Mutating a minibinder against a Sinorhizobium hemerythrin-like protein

Our target is a hemerythrin-like domain-containing protein from Sinorhizobium.

Here is its sequence: MVGDLLFRRLCDRYPEHSRKLRELARLEASVGGLMEAVLERHRAEAEPTERVEALTHQLFDDLGDADWDAFLVRLRDVVVPFVERFERLHDESPAEDRSALRILRDHERALLRFLNAEIQREDGLRQIEVVLAELTEVRPTGRQG

And here is the starting binder: MKKFSEYSKNPDDYYEFLEEMEKADPDEAYGELINFFYNGPFGPLLEAAKDDKEKEKVIKILDKAEEILKKIFEER

The predicted pose of the binder on its target:
Amino acid sequence: MVGDLLFRRLCDRYPEHSRKLRELARLEASVGGLMEAVLERHRAEAEPTERVEALTHQLFDDLGDADWDAFLVRLRDVVVPFVERFERLHDESPAEDRSALRILRDHERALLRFLNAEIQREDGLRQIEVVLAELTEVRPTGRQG
Amino acid sequence: MKKFSEYSKNPDDYYEFLEEMEKADPDEAYGELINFFYNGPFGPLLEAAKDDKEKEKVIKILDKAEEILKKIFEER
């Protein structure tokens, strides 16, 4: 999953923000797990690890010498077109996918709110806490007994 | 049917993918279109776009994909 890998690699570039980047990586990894199940149910082939790594390196390199504030704005520009698209994806989904696609929608909304808060120099982690909590509750039941 | 993962990252090749999705069995096309939206390289493509014309190419591809998804949903 490109987002997970990207945020983990960016911890080295922005070490003073690494805690926030690790939480974003955790969010992306958890959503990726849900989406993997959706794709598997529909027999869609996952992206090869090599392609995920290549896209991540391209995006990382495209940031160049951007500081944290510039990174936030550039990521927001990428996120904005997908907020409404993931909303429609959820609205036009079969019942068996609706829970996972709702979380996909909510995570993109939360990511946009995180970015907007950070651009205003406020702590954006509050904006993703609800979605992260929901992802903990969706875990497979076999270990929760 | 050629899966989304088998197409190049060239956005012009995605019109061929979308044409195949219009003709494919709707249940198979739905899964490939979810994969397209979630795993497609559209963040990198939008970031790399040199002008509004290149950005519009990416947006039009996404719009076409949504149009196909909408038809699949309406036919169920």
């Amino acid at each position: 999953m490109v987002g997970d890998l990207l945020f983990r690699r960016l911890c080295d570039r922005y070490p003073e923000h690494s805690r926030k980047l690790r939480e974003l990586a955790r969010l992306e990894a958890s959503v990726g797990g849900l989406m993997e199940a959706v794709l598997e149910r529909h027999r869609a082939e996952a992206e090869p690890t090599e392609r995920v790594e290549a896209l991540t390196h391209q995006l990382f390199d495209d940031l160049g010498d951007a500081d944290w504030d510039a990174f936030l704005v550039r990521l927001r520009d990428v996120v904005v077109p997908f907020v409404e698209r993931f909303e429609r994806l959820h609205d036009e989904s079969p019942a068996e996918d609706r829970s996972a696609l709702r979380i996909l929608r909510d995570h993109e909304r939360a990511l946009l709110r995180f970015l907007n808060a950070e651009i205003q120099r406020e702590d954006g982690l509050r904006q993703i806490e609800v979605v992260l909590a929901e992802l903990t509750e969706v875990r497979p039941t076999g270990r929760q007994g | 049917m050629k899966k989304f993962s088998e197409y190049s990252k060239n956005p012009d090749d995605y019109y061929e993918f979308l044409e195949e999705m219009e003709k494919a069995d709707p249940d198979e096309a739905y899964g490939e279109l979810i994969n397209f939206f979630y795993n497609g390289p559209f963040g990198p493509l939008l970031e790399a776009a040199k002008d509004d014309k290149e950005k519009e190419k990416v947006i039009k591809i996404l719009d076409k994909a949504e149009e196909i998804l909408k038809k699949i949903f309406e036919e169920r």

Every structure and outcome that follows is a model's prediction, and none has been tested in the laboratory.

We begin with Pro41Ala/Leu62Asp in the binder, and the result is a predicted loss. In our fourth helix, alanine touches the target's Leu55 just as proline does. In the fifth, Leu62 lies against the target's Phe82 and Arg85, whereas aspartate forms a salt bridge with the arginine and leaves the aromatic ring. Losing that hydrophobic contact may be the cost, though we cannot separate the mutations. The starting binder remains our reference, the best design so far, on which each new step is built.

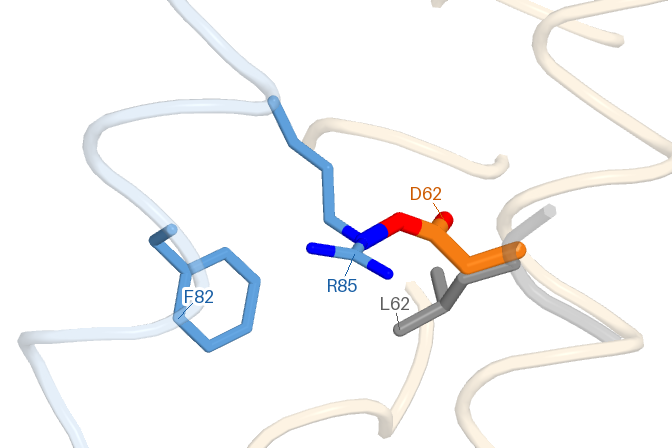
Leu62Asp, with the old side chain in gray, the new one in orange, and the target's Phe82 and Arg85 in blue. The close-ups each come from a single predicted structure, whose polar contacts are dashed; the discussion ignores those that don't recur across predictions.

Next comes Ile34Leu/Asn39Ser, in the third helix, and predicted binding is about the same. Position 34 keeps the target's Leu89 and exchanges its Leu39 for Leu101, one hydrophobic partner for another. Serine, like asparagine, rests against the target's Glu47. We keep the reference.

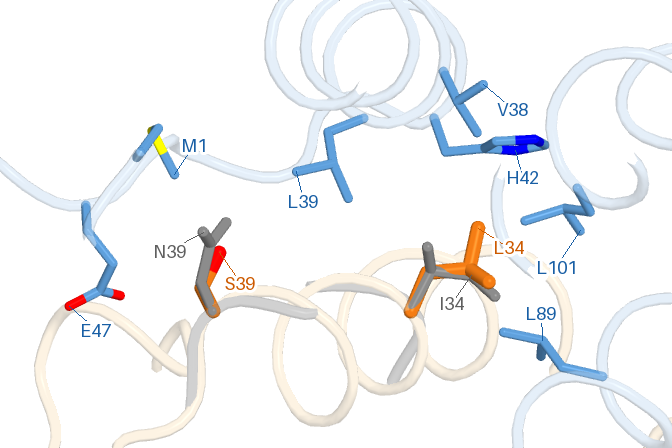
Ile34Leu/Asn39Ser near the target's Leu39, Glu47, Leu89 and Leu101.

Leu62Arg/Asp63Glu is predicted to weaken binding greatly. Arginine gives up leucine's packing against the target's Phe82 and Arg85, and puts a positive charge beside that positive Arg85. Meanwhile, glutamate fails to keep the salt bridge our Asp63 makes with the same residue. Attraction seems to have turned into repulsion, and we discard the pair.

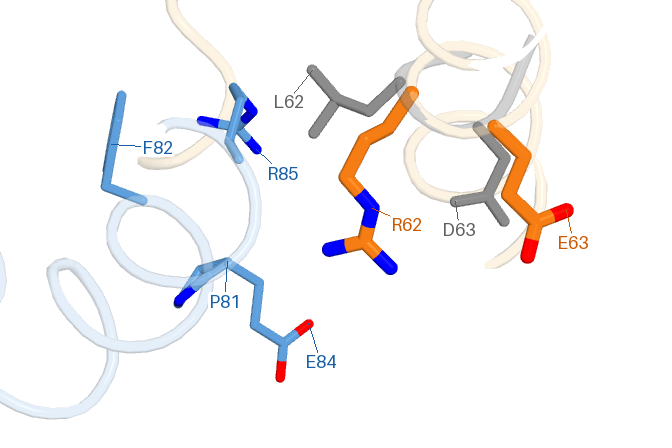
Leu62Arg/Asp63Glu facing the target's Pro81, Phe82, Glu84 and Arg85.

A turn further along the fifth helix, Glu66Gln leaves predicted binding essentially unchanged. The glutamate forms salt bridges with the target's Arg85 and Arg88, while neutral glutamine simply leans on Arg88. Those bridges apparently add little, perhaps because water competes for the charges. The reference stands.

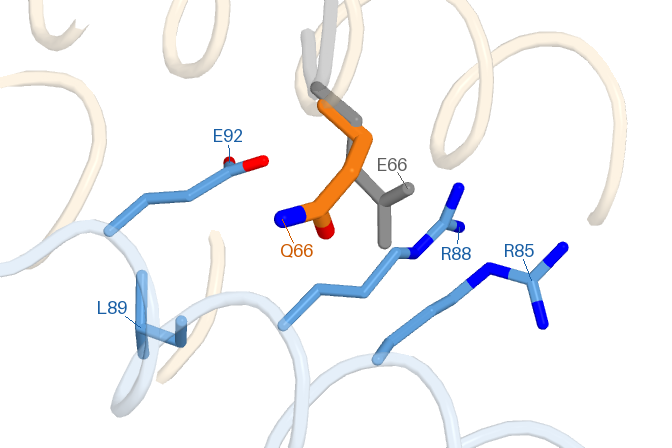
Glu66Gln beside the target's Arg85 and Arg88.

With Phe4Asn/Leu62Asp, the design is much less likely to bind, by the model. Asp62 pairs with the target's Arg85 and Arg88 but again loses Phe82. In our first helix, Phe4 only grazes the target's Glu47, and asparagine finds no lasting partner. Nearby, our Lys3 and Ser5 lose hydrogen bonds to the target's Arg43 backbone and Glu45, respectively. Either mutation could contribute, and neither is kept.

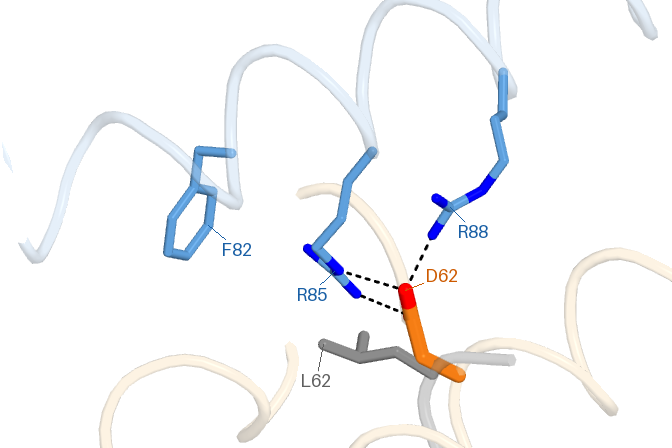
Leu62Asp with the target's Phe82, Arg85 and Arg88.

Asn35Glu/Glu66Phe gives a large predicted loss. Asn35, in our third helix, touches the target's Leu39 and Ala44 and hydrogen bonds to its Glu45 backbone. Glutamate retains only Leu39 and brings a negative charge close to the target's Glu47. Our Phe66 trades salt bridges for packing against the target's Arg88 and Leu89. Since those bridges already look dispensable, suspicion falls on position 35, but this step cannot settle it. The reference is unchanged.

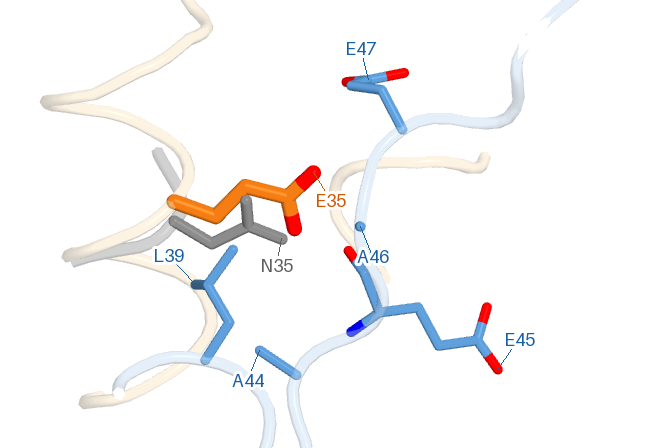
Asn35Glu near the target's Leu39, Ala44, Glu45 and Glu47.

Now take Gly43Arg/Glu47Ala, in the fourth helix, which is predicted to strengthen binding. Glycine hardly reaches the target's Val78, but arginine stretches across its Leu59, Val78 and Phe82 and forms a salt bridge with Glu108. A long side chain with a charged tip seems well matched to a hydrophobic patch bordered by an acid. At our position 47, alanine gives up the target's Leu59 and a salt bridge with Arg74, touching Leu63 instead. The mutations enter the reference together.

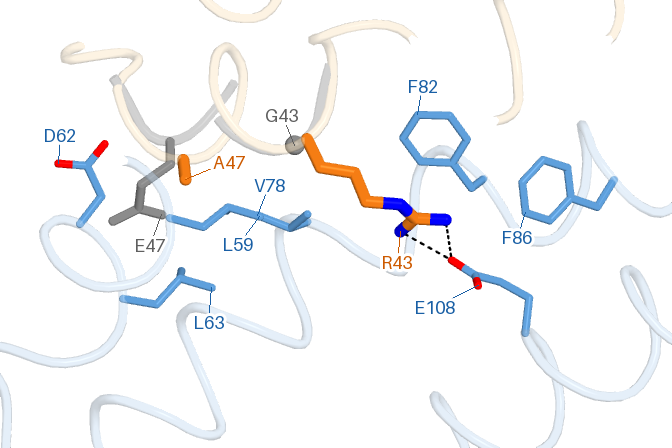
Gly43Arg/Glu47Ala among the target's Leu59, Leu63, Val78, Phe82 and Glu108.

From there, Asn35Glu/Arg43Phe makes predicted binding much weaker. Phenylalanine still covers the target's Leu59, Val78 and Phe82 but cannot pair with Glu108. Our Glu35 loses the target's Ala44 and, despite a hydrogen bond to the backbone of its Glu47, again sits near that residue's negative charge. Both changes look electrostatically unfavorable, and we set them aside.

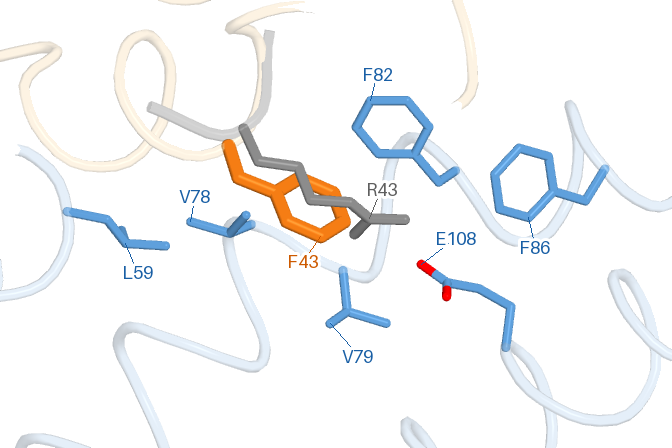
Arg43Phe with the target's Leu59, Val78, Phe82 and Glu108.

Ile34Leu on its own makes no appreciable difference to predicted binding. Leucine holds on to the target's Leu89 and lets go of its Leu39. The site appears to accept either hydrophobic shape, and isoleucine stays.

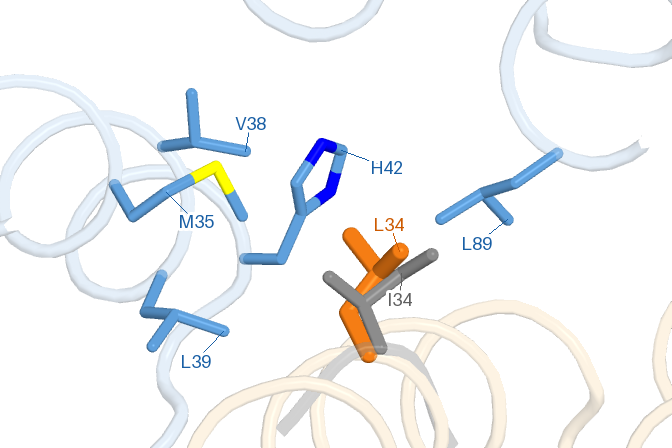
Ile34Leu near the target's Val38, Leu39 and Leu89.

Arg43Phe alone is a predicted loss. The ring contacts the target's Val78 and Phe82, but Leu59 and the Glu108 salt bridge are gone, so we keep arginine. Notice that this loss is smaller than with Asn35Glu/Arg43Phe on the same reference. That comparison suggests Asn35Glu carries a cost of its own.

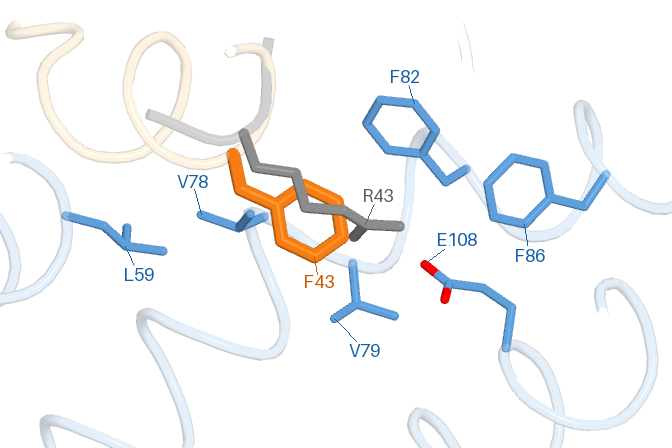
Arg43Phe beside the target's Val78, Phe82 and Glu108.

Gly31Ser/Asn39Met, in the third helix, leaves the design far less likely to bind, by the model. Glycine brushes the target's Leu39, His42 and Ala44, while serine settles against His42. Methionine keeps the target's Glu47 and adds its Met1. Elsewhere, though, our Ile34 comes off the target's Leu39, and our Pro44 off its Leu55. The added bulk may disturb the surrounding fit, and neither mutation goes forward.

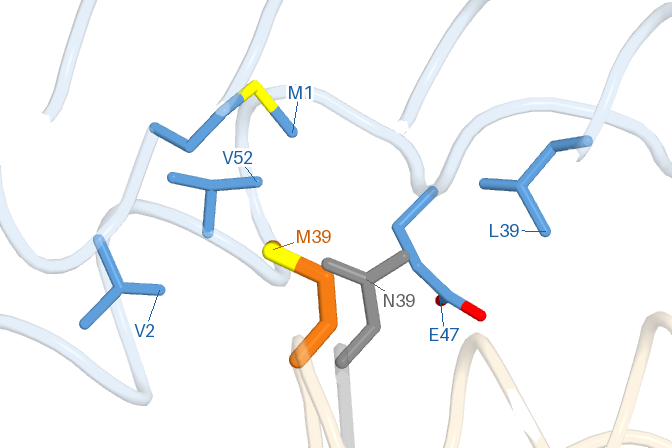
Asn39Met near the target's Met1, Leu39 and Glu47.

With Glu66Leu, predicted binding holds roughly level. Leucine replaces the salt bridges with packing against the target's Arg85, Arg88 and Leu89, and our Asp63 picks up a bridge to Arg88. As with glutamine, position 66 seems to manage without a charge. The reference keeps glutamate.

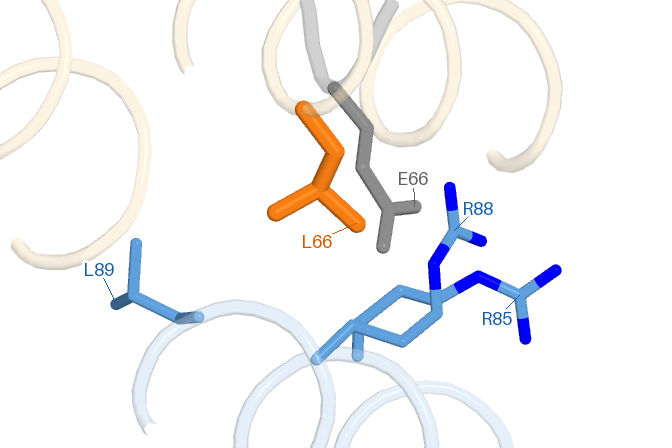
Glu66Leu facing the target's Arg85, Arg88 and Leu89.

Arg43Trp brings neither a predicted gain nor a loss. Tryptophan gives up the bridge to the target's Glu108, keeps Leu59, Val78 and Phe82, and also reaches Leu75, Val79 and Leu111. We can infer that this broader hydrophobic contact makes up for the missing polar one, which the smaller phenylalanine cannot do. Arginine remains in the reference.

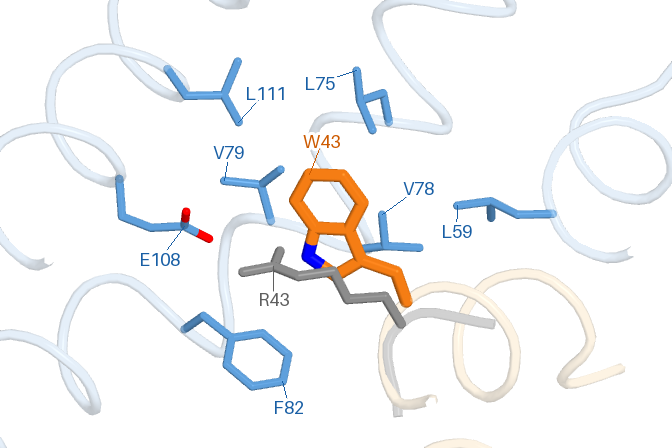
Arg43Trp among the target's Leu59, Leu75, Val78, Val79, Phe82 and Leu111.

Leu46Lys/Leu62Phe is predicted to weaken binding. Leu46, in our fourth helix, rests on the target's Pro81, and lysine abandons that nonpolar contact. Our Phe62 keeps leucine's partners, the target's Phe82 and Arg85, but our Arg43 loses its own contact with Phe82. The cause could be lost packing, crowding by the new ring, or both. Both leucines stay.

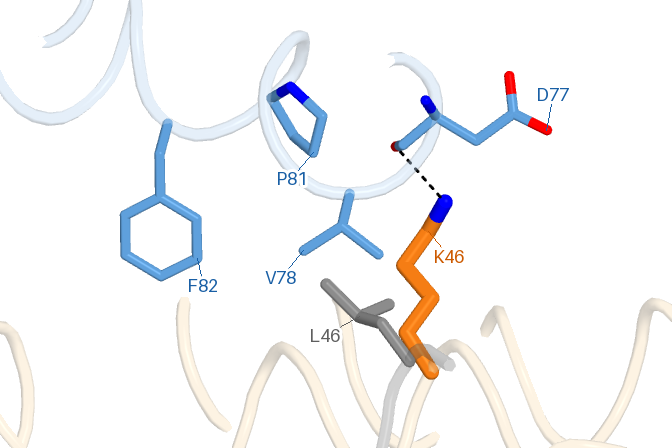
Leu46Lys near the target's Asp77, Val78, Pro81 and Phe82.

For Glu32Phe/Phe73Trp, predicted binding is weaker. Position 32, in our third helix, only skims the target around Ala44 with either side chain. Near the end of our fifth helix, tryptophan keeps the target's Glu92 and Ser93 and adds Leu89 and Pro94. These contacts do not explain the loss, and the pair is dropped.

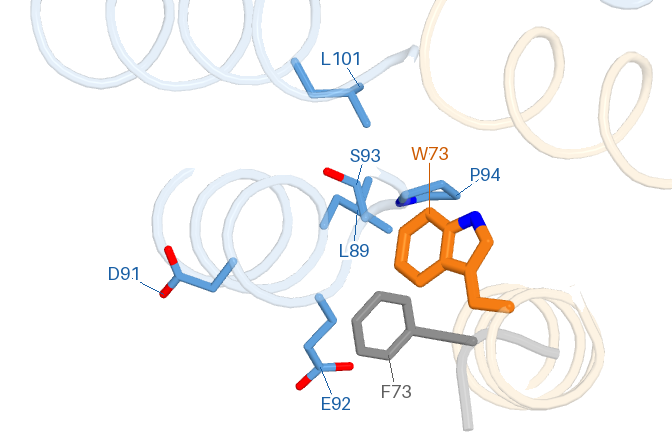
Phe73Trp beside the target's Leu89, Glu92, Ser93 and Pro94.

Phe37Met, in the third helix, yields a predicted gain. Phenylalanine makes only glancing contact with the target's Phe82 and Arg85, whereas methionine fits against Arg85. A flexible chain may settle where a rigid ring cannot. Our Pro44 also gains a backbone hydrogen bond to the target's Gln58, and our Lys9 replaces Tyr7 against the target's Leu55. Here a single mutation earns the credit, and it joins the reference.

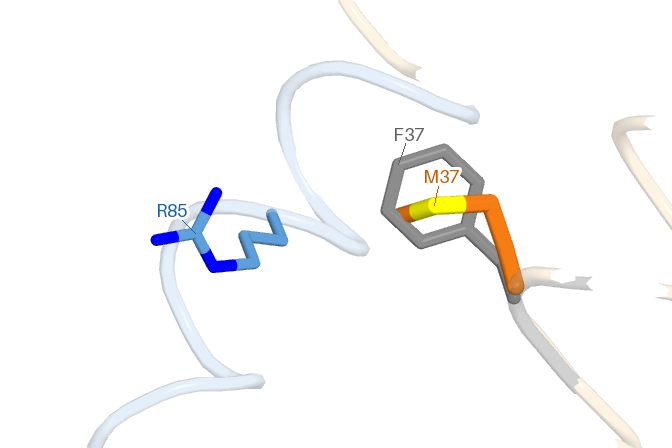
Phe37Met next to the target's Arg85.

Glu75Asn leaves predicted binding much as it is. At this far end of our fifth helix, neither side chain has a stable contact with the target. Some distant contacts rearrange with no evident net effect, and we keep the reference.

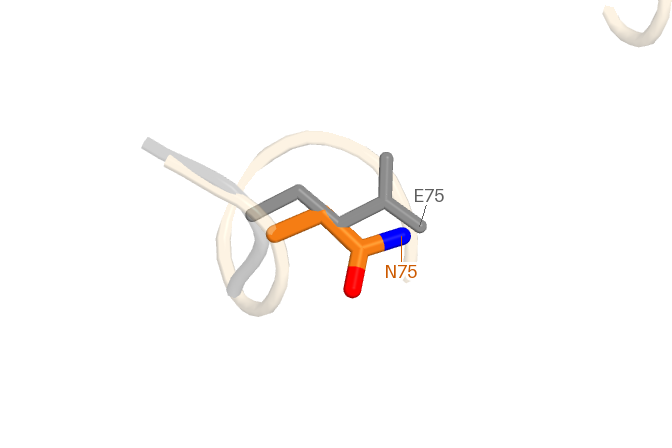
Glu75Asn, with no target residue near enough to be drawn.

With Ser5Lys/Arg43Gln, the design is more likely to bind, by the model. In our first helix, serine touches the target's Arg51, while lysine instead forms a salt bridge with its Glu45. Glutamine loses the bridge to the target's Glu108, but keeps Val78, Phe82 and a hydrogen bond to the Val78 backbone that arginine makes in the current reference. It also reaches the target's Val2, and our Ser8 gains hydrogen bonds to the target's Glu47 and Arg51. Better anchoring of the first helix may matter, but we cannot divide the credit. Both mutations are carried forward.

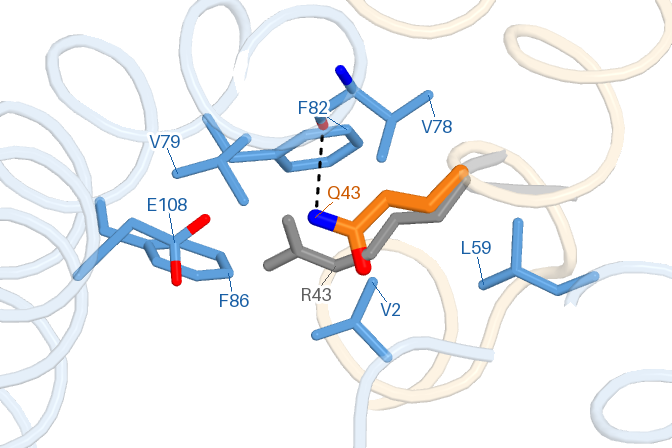
Arg43Gln among the target's Val2, Val78, Phe82 and Glu108.

Glu6Asp/Gln43Gly produces a large predicted loss. Neither acid at position 6, in our first helix, holds a contact with the target. Glycine, however, gives up glutamine's packing and hydrogen bond, and scarcely meets the target's Leu59 and Val78. It also tends to destabilize helices, so it is the likelier cause. The reference stands.

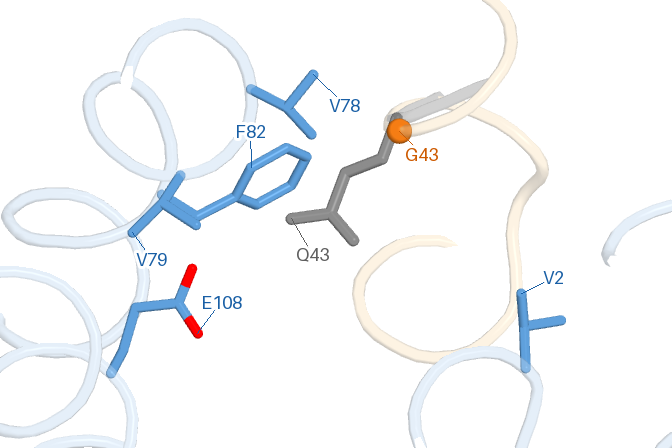
Gln43Gly with the target's Val2, Val78 and Phe82.

The best design overall therefore carries Ser5Lys/Phe37Met/Gly43Gln/Glu47Ala. Its predicted binding is far stronger than that of the starting binder, and the model is confident about the interface.

Here is its sequence: MKKFKEYSKNPDDYYEFLEEMEKADPDEAYGELINFMYNGPFQPLLAAAKDDKEKEKVIKILDKAEEILKKIFEER

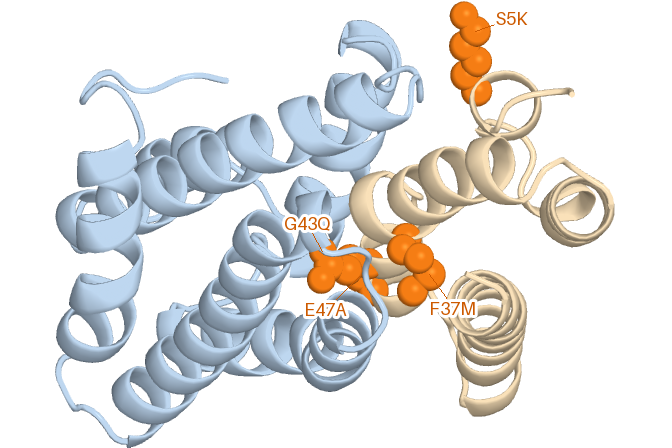
The whole final complex, with the target in pale blue, the binder in pale orange, and the side chains that differ from the start as orange spheres.

So what does this target want from a binder? The predictions favor a substantial side chain at binder position 43, covering the target's Val78 and Phe82. Arginine and glutamine combine that packing with a polar contact, and tryptophan matches arginine, apparently through a wider hydrophobic reach. Phenylalanine does less well, and designs with glycine fall behind. At binder position 37, they favor flexible methionine over phenylalanine against the target's Arg85.

They also favor keeping the binder's hydrophobic contacts: Leu62 on the target's Phe82, Leu46 on its Pro81, and isoleucine or leucine at 34 on its Leu89. The evidence for positions 46 and 62 comes only from paired mutations. The binder's Tyr30, Tyr38, Phe42 and Pro44 carry part of the interface too, although no step tests them.

Along the target's acidic loop, around Glu45 and Glu47, the preferred design offers neutral polar or positive side chains, notably Asn35 and Lys5. Binder position 66 is more forgiving, accepting glutamate, glutamine or leucine.

What the predictions advise against is a negative charge at binder position 35, a charge of either sign at 62, and stripping the side chain from 43. And since an added contact or salt bridge does not reliably strengthen predicted binding, each is best judged alongside the packing it displaces.